# Mutating a minibinder against a NUDIX domain

An isoleucine in one of the target's loops offers a hydrophobic foothold, with a lysine and an aspartate close by. Beside this loop runs a helix carrying both charged and nonpolar side chains. The target is a NUDIX domain-containing protein from Puniceicoccales, and the binder is a 92-residue miniprotein. All structures and binding effects here are computed, and none of these binders was made or measured.

Target sequence: MKSVRSAARALIIQDGKLLTIEMQRGNEPVFYILPGGGQVHGETLEATLKRECLEEIGIAPVMGPIAYVREYIGRNHTFKEAHKDFHQIEVVFRCSLPNGETKVGIDMDKNQIGVRWIPLDELEQLDFFPAVLKEYINNGEVAIDREYLGDIN

Starting binder: SEEYKYDFEDEQLLSDIFFYIVIKLNQKMRNGEGEFSEATREFVEKYKNQGNVDVEEGKKFLRSFSEENLRALLKLLGFKDLIIDQLVEYLK

Co-folded model of the target and the binder:
Amino acid sequence: MKSVRSAARALIIQDGKLLTIEMQRGNEPVFYILPGGGQVHGETLEATLKRECLEEIGIAPVMGPIAYVREYIGRNHTFKEAHKDFHQIEVVFRCSLPNGETKVGIDMDKNQIGVRWIPLDELEQLDFFPAVLKEYINNGEVAIDREYLGDIN
Amino acid sequence: SEEYKYDFEDEQLLSDIFFYIVIKLNQKMRNGEGEFSEATREFVEKYKNQGNVDVEEGKKFLRSFSEENLRALLKLLGFKDLIIDQLVEYLK
């Protein structure tokens, strides 16, 4: 039976820059995503986010309020062949980093090639997912006008 | 090209690492993967829902293992050699 997964992600904006994970599969173009990942059975979303950030950026962020919730129904989006049976509810928290620093992740995905602070005004030029987030960039911040964004990527 | 050095004098980093160990141990225990002492199970039960680990209790817990067993534990939990080597040396 197909299941719906849940995930936690961190929206971290400092000095007009968004913290991202730089990803590359083989020789394909580089793309960018928010830190975080899938919830494991028995975890709270806080525990999920702390675990994923330790793995990816070497530090657990200070969690703030939920920025938005979205779904990703893979069949409906660009990577549909690889993700045709994938469905994830993604809860994104506004977060900050103590001292504004990242460290070396302790168990980074093989496709993670970097941790990048990207100026928000440069994000439009890059393959960042979910791309819909670019629509909410305003004056050096991300200003989301509703809590649930639906199925977006 | 110098190897990255973790700052284990940073107590927040240590607390985060110890909590990560608790999370990974709990996952292994839930999945029936590996065999764990009663002391290890008690440590996990104490901290699995707390979001942090007391640094001195975390150090005491890890120091209770021989170096060989600590390395094996950390490998089982998915740590890379870089952090394993440095953490084991720090805890001596």

The binder's first helix lies against target K50, R51, L54 and E55, while binder loops reach the target stretch from K103 to D107. Each variant is built on and compared with the reference, the best design so far. Mutations always refer to the binder.

## Y4F + K80F

This variant is predicted to bind worse and is dropped. In the reference, loop residue Y4 rests on target K103 and V104, and K80, in another loop, forms a salt bridge with target D107. The phenylalanines remove a hydroxyl and a positive charge, and no reliable complex emerges. Neither mutation can be blamed individually.

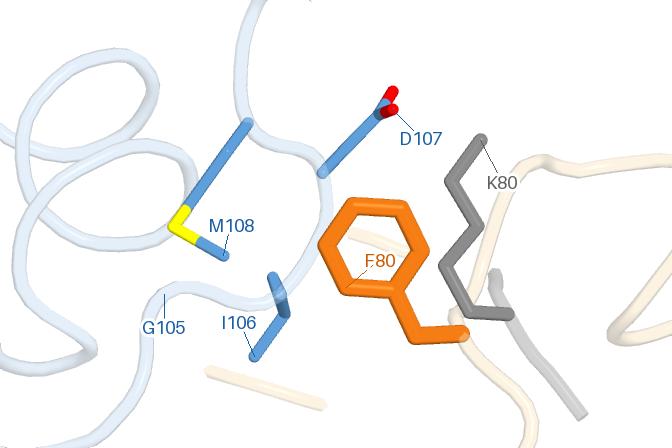
K80F near target G105, I106, D107 and M108, with the old side chain gray, the new one orange and target residues blue. These views use one predicted model apiece and draw its polar contacts as dashes; some don't hold up in repeat predictions, and the text doesn't count them.

## L13E + N49Y

The predicted effect is positive, and the pair becomes the reference. In the first helix, L13 only grazes target G58 and K103, whereas glutamate forms a salt bridge with that lysine. Loop residue N49 has no stable partner, and tyrosine brushes target G42. Binder Y6 also settles against target G58 and K103. This comparison cannot apportion the credit.

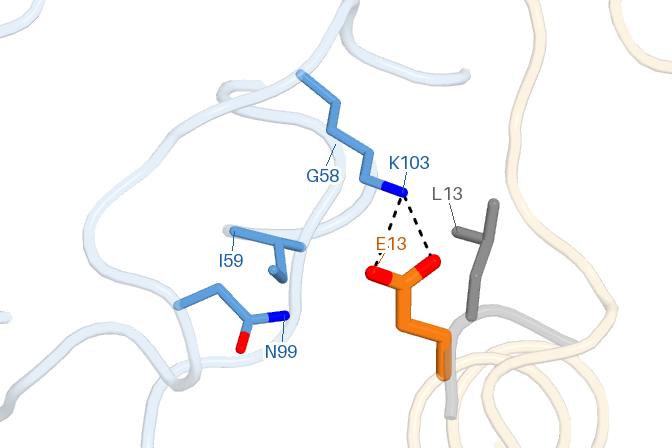
L13E beside target G58, I59, N99 and K103.

## G78A

Computed binding is essentially unchanged, so glycine stays. This loop residue lightly touches target I106 and D107. Alanine makes a backbone-to-backbone hydrogen bond with target M108, but binder D16 and F19 lose packing elsewhere, so the changes may cancel.

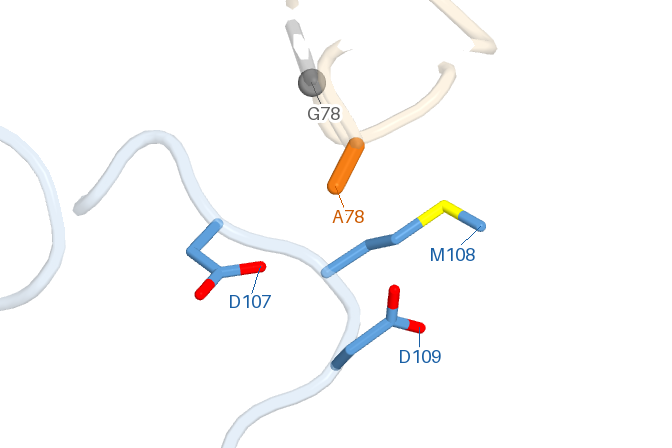
G78A beside target D107, M108 and D109.

## Y20M

The result is a large predicted loss, and Y20 is retained. From the first helix, its ring lies against target R51, L54, E55 and I106, and it hydrogen-bonds to E55. Methionine leaves the binder without a dependable pose, probably because a flexible chain replaces neither the broad ring nor its hydroxyl.

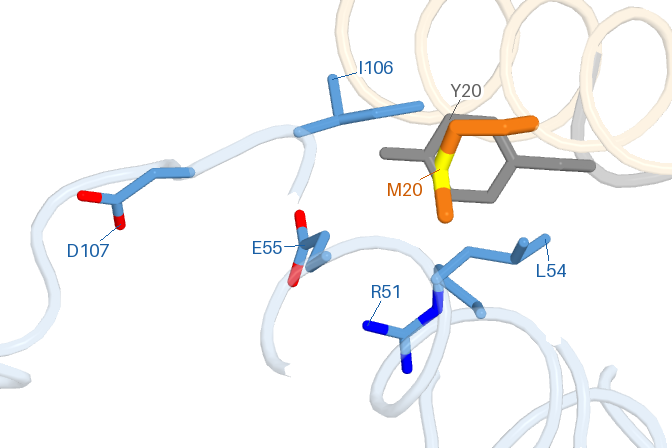
Y20M among target R51, L54, E55, I106 and D107.

## D7L

The predicted effect is neutral, and the reference stands. Aspartate and leucine both make only glancing contact with target K103 from this loop position, and neighboring binder Y6 rearranges its contacts. Such a peripheral side chain seems to matter little.

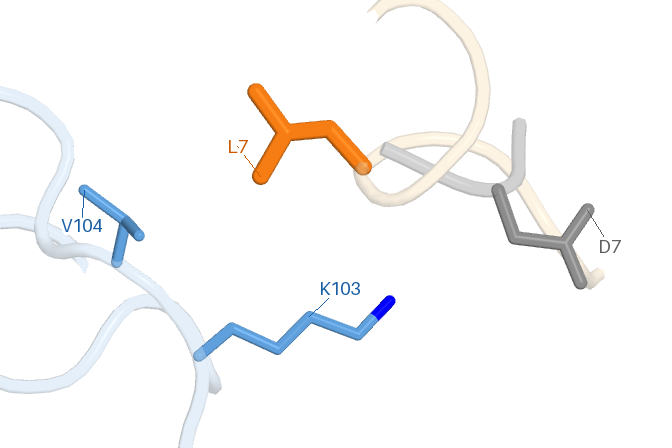
D7L near target K103 and V104, with the old binder superimposed on the new pose.

## F19M

Computed binding goes down sharply, so F19 stays. Its ring extends from the first helix onto target A47 and K50, and with methionine no convincing complex is found. A rigid, flat face probably covers the small alanine and the lysine's hydrocarbon stem better.

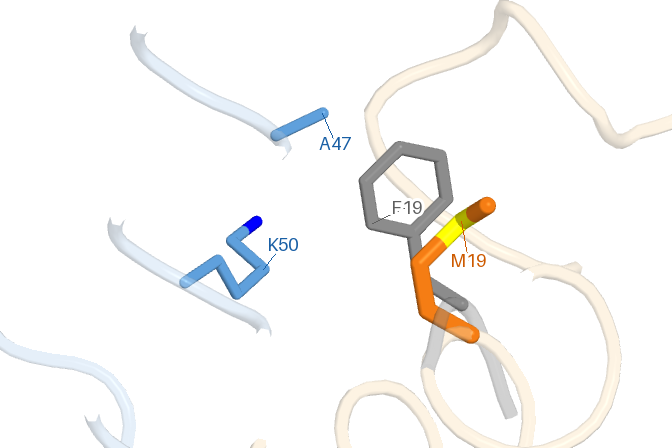
F19M beside target A47 and K50.

## F79Y

This variant is predicted to bind much worse and is discarded. Loop residue F79 sits against target I106, while the tyrosine version has no reliable pose. The only addition is a hydroxyl, which suggests that this hydrophobic contact lacks room or a partner for a polar group.

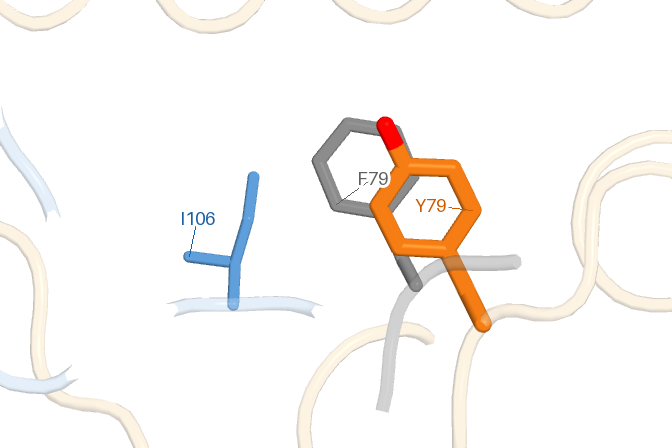
F79Y beside target I106.

## E13L

Restoring leucine brings a predicted gain and is carried forward. The salt bridge to target K103 gives way to light contact with target L54 and G58. Meanwhile, binder E2, E3 and K5 gain backbone hydrogen bonds with target K103 and V104.

The reference now differs from the start only by N49Y. The earlier gain therefore points to the tyrosine, despite the appealing salt bridge that accompanied it.

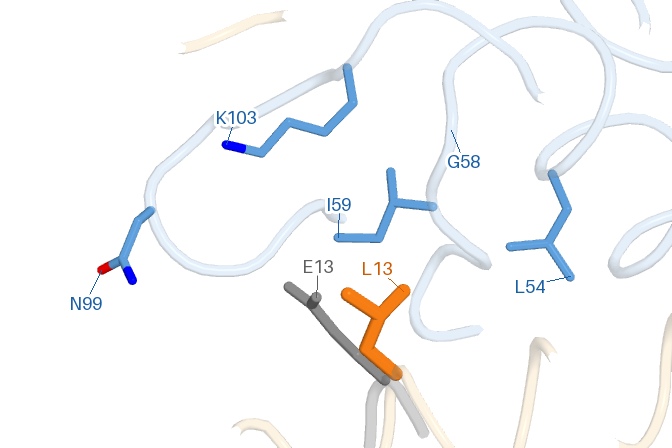
E13L near target L54, G58, I59 and K103.

## K80N

Computed binding goes down, and lysine is kept. In this reference, K80 holds target I106 through a backbone-to-backbone hydrogen bond. Asparagine preserves that bond and adds others to the backbone of target G105 and I106. However, binder E2 and E3 release target K103 and V104, which may outweigh the local additions.

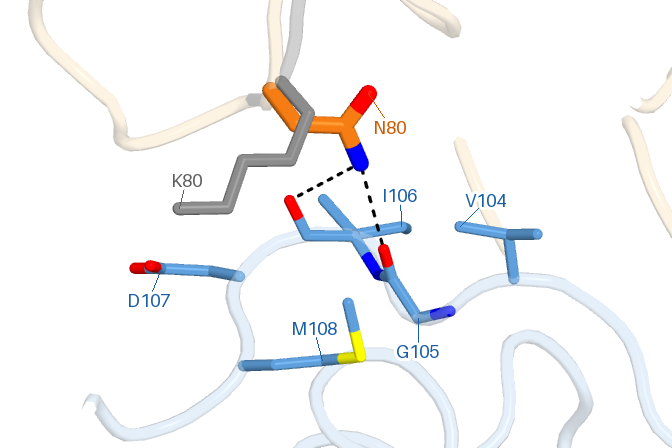
K80N beside the target loop from V104 to M108.

## Y6E

The predicted effect is strongly negative, so Y6 remains. This loop tyrosine lies on target G58 and K103 and hydrogen-bonds to the backbone of V104. Glutamate finds no lasting partner, and binder E2 and E3 lose their hold too. The ring probably helps seat the N-terminal segment in a way that a negative charge cannot.

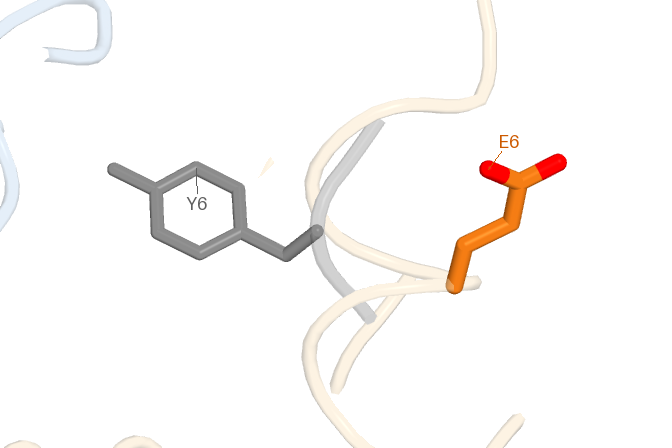
Y6E, with the old binder superimposed on the new pose and no target residue near enough to draw.

## K80D

Aspartate gives a large predicted loss and is not adopted. The backbone hydrogen bond from K80 to target I106 fades to a faint touch, and the contacts of binder E2 and E3 disappear. Unlike asparagine, aspartate cannot donate side-chain hydrogen bonds, and nearby target D107 may repel it.

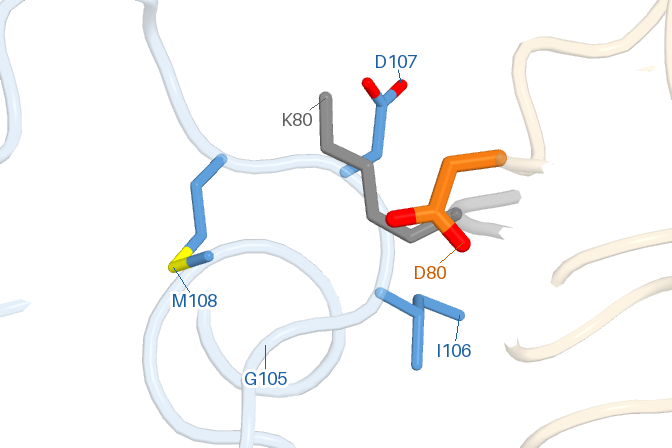
K80D near target G105, I106, D107 and M108.

## G78A

On the current reference, this mutation is predicted to bind far worse, so glycine stays. Its light contact with target I106 and D107 gives way to an uncertain pose. Alanine was neutral when binder position 13 held glutamate, so tolerance seems to depend on context. The contacts do not show why.

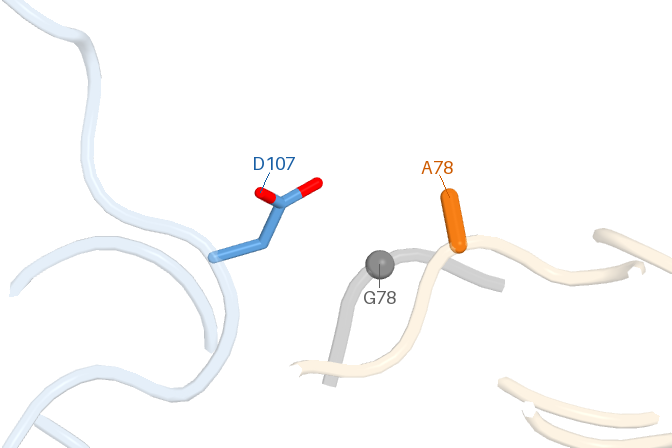
G78A beside target D107.

## Y49E

Computed binding falls steeply, and Y49 is retained. The tyrosine now rests on target G42, whereas glutamate yields no trustworthy complex. Glycine leaves backbone exposed for a ring to cover, and an acid may be unwelcome near target E43. That reading also fits the predicted advantage of tyrosine over asparagine.

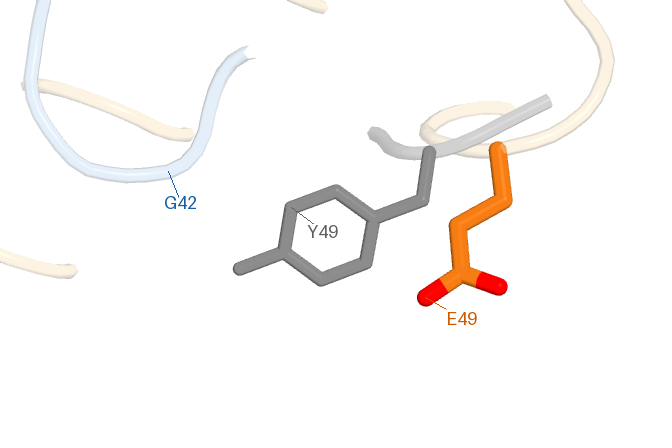
Y49E beside target G42.

## G51M

This variant is predicted to bind better and becomes the reference. Binder G51, in a loop, offers only a backbone hydrogen bond to target K50. Methionine keeps it and lays a side chain across target E46, A47 and K50, plausibly filling unused space.

Elsewhere, binder K80 regains its salt bridge with target D107. Binder E2 and E3 let go, so their contacts are not essential to a predicted gain.

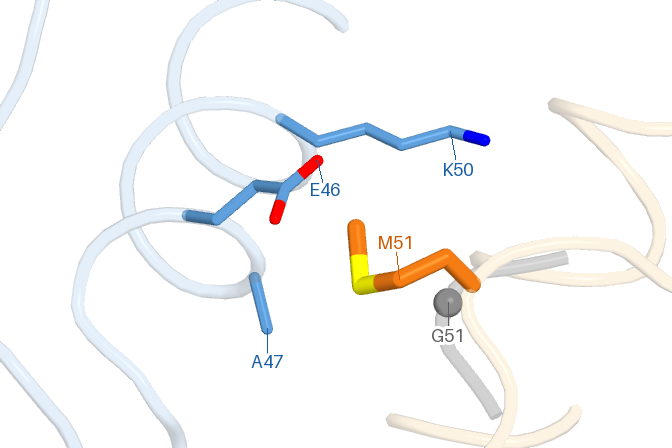
G51M against target E46, A47 and K50.

## K80N

With M51 in place, the predicted effect is positive, and N80 is carried forward. Lysine's packing and salt bridge with target D107 are exchanged for hydrogen bonds to the backbone of target G105 and I106. The backbone-to-backbone bond with I106 survives, and binder L13 now leans on target K103.

Asparagine makes the same bonds as in its earlier, unfavorable variant. One possible difference is that the contacts of binder E2 and E3 are already gone, so it no longer pays for losing them.

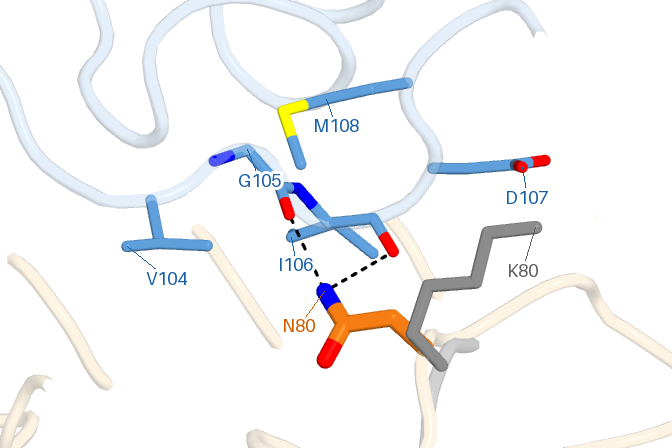
K80N alongside target V104, G105, I106, D107 and M108.

## I23E

The outcome is a predicted loss, and isoleucine stays. From the first helix, I23 presses against target R51. Glutamate might seem a natural partner for arginine, but it ends up close to target E43. Lost packing and like-charge repulsion are the likely costs.

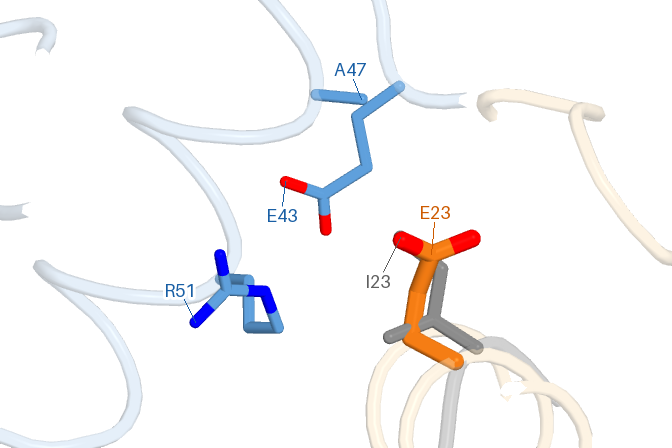
I23E near target E43, A47 and R51.

## The final design

The best design carries N49Y + G51M + K80N. It is predicted to bind far better than the start, and its interface is modelled with confidence.

Final binder: SEEYKYDFEDEQLLSDIFFYIVIKLNQKMRNGEGEFSEATREFVEKYKYQMNVDVEEGKKFLRSFSEENLRALLKLLGFNDLIIDQLVEYLK

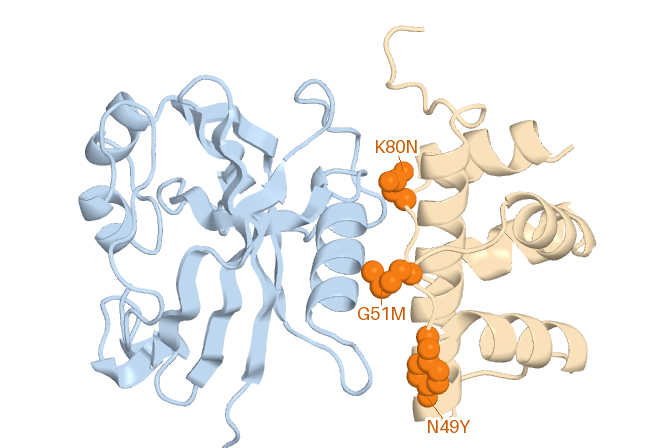
The whole final complex, with the target pale blue, the binder pale orange and the side chains that differ from the start as orange spheres.

## What this target wants

Along the target helix, the predictions favor aromatic and hydrophobic cover, even over charged residues. Binder F19 covers target A47, K50 and L54, while Y20 spans R51, L54, E55 and I106 and hydrogen-bonds to E55. Methionine substitutes for neither ring, but suits binder position 51, against target E46, A47 and K50. Binder I23 supplies nonpolar packing on target R51. Binder D16, Q27 and R30 also contact the target, though they were never varied.

At the target loop, the predictions favor phenylalanine at binder position 79 against I106, and tyrosine at position 6 by V104. Asparagine at position 80 bonds to the target backbone, but is favored only in the design containing M51. Leucine is preferred at position 13 and glycine is the safer choice at 78. Tyrosine is favored at 49, although its contact with target G42 comes and goes.

The predictions argue against acids at binder positions 6, 13, 23, 49 and 80, and against a hydroxyl on F79. A new salt bridge or hydrogen bond does not guarantee a predicted gain, and a mutation's effect can change with the rest of the binder.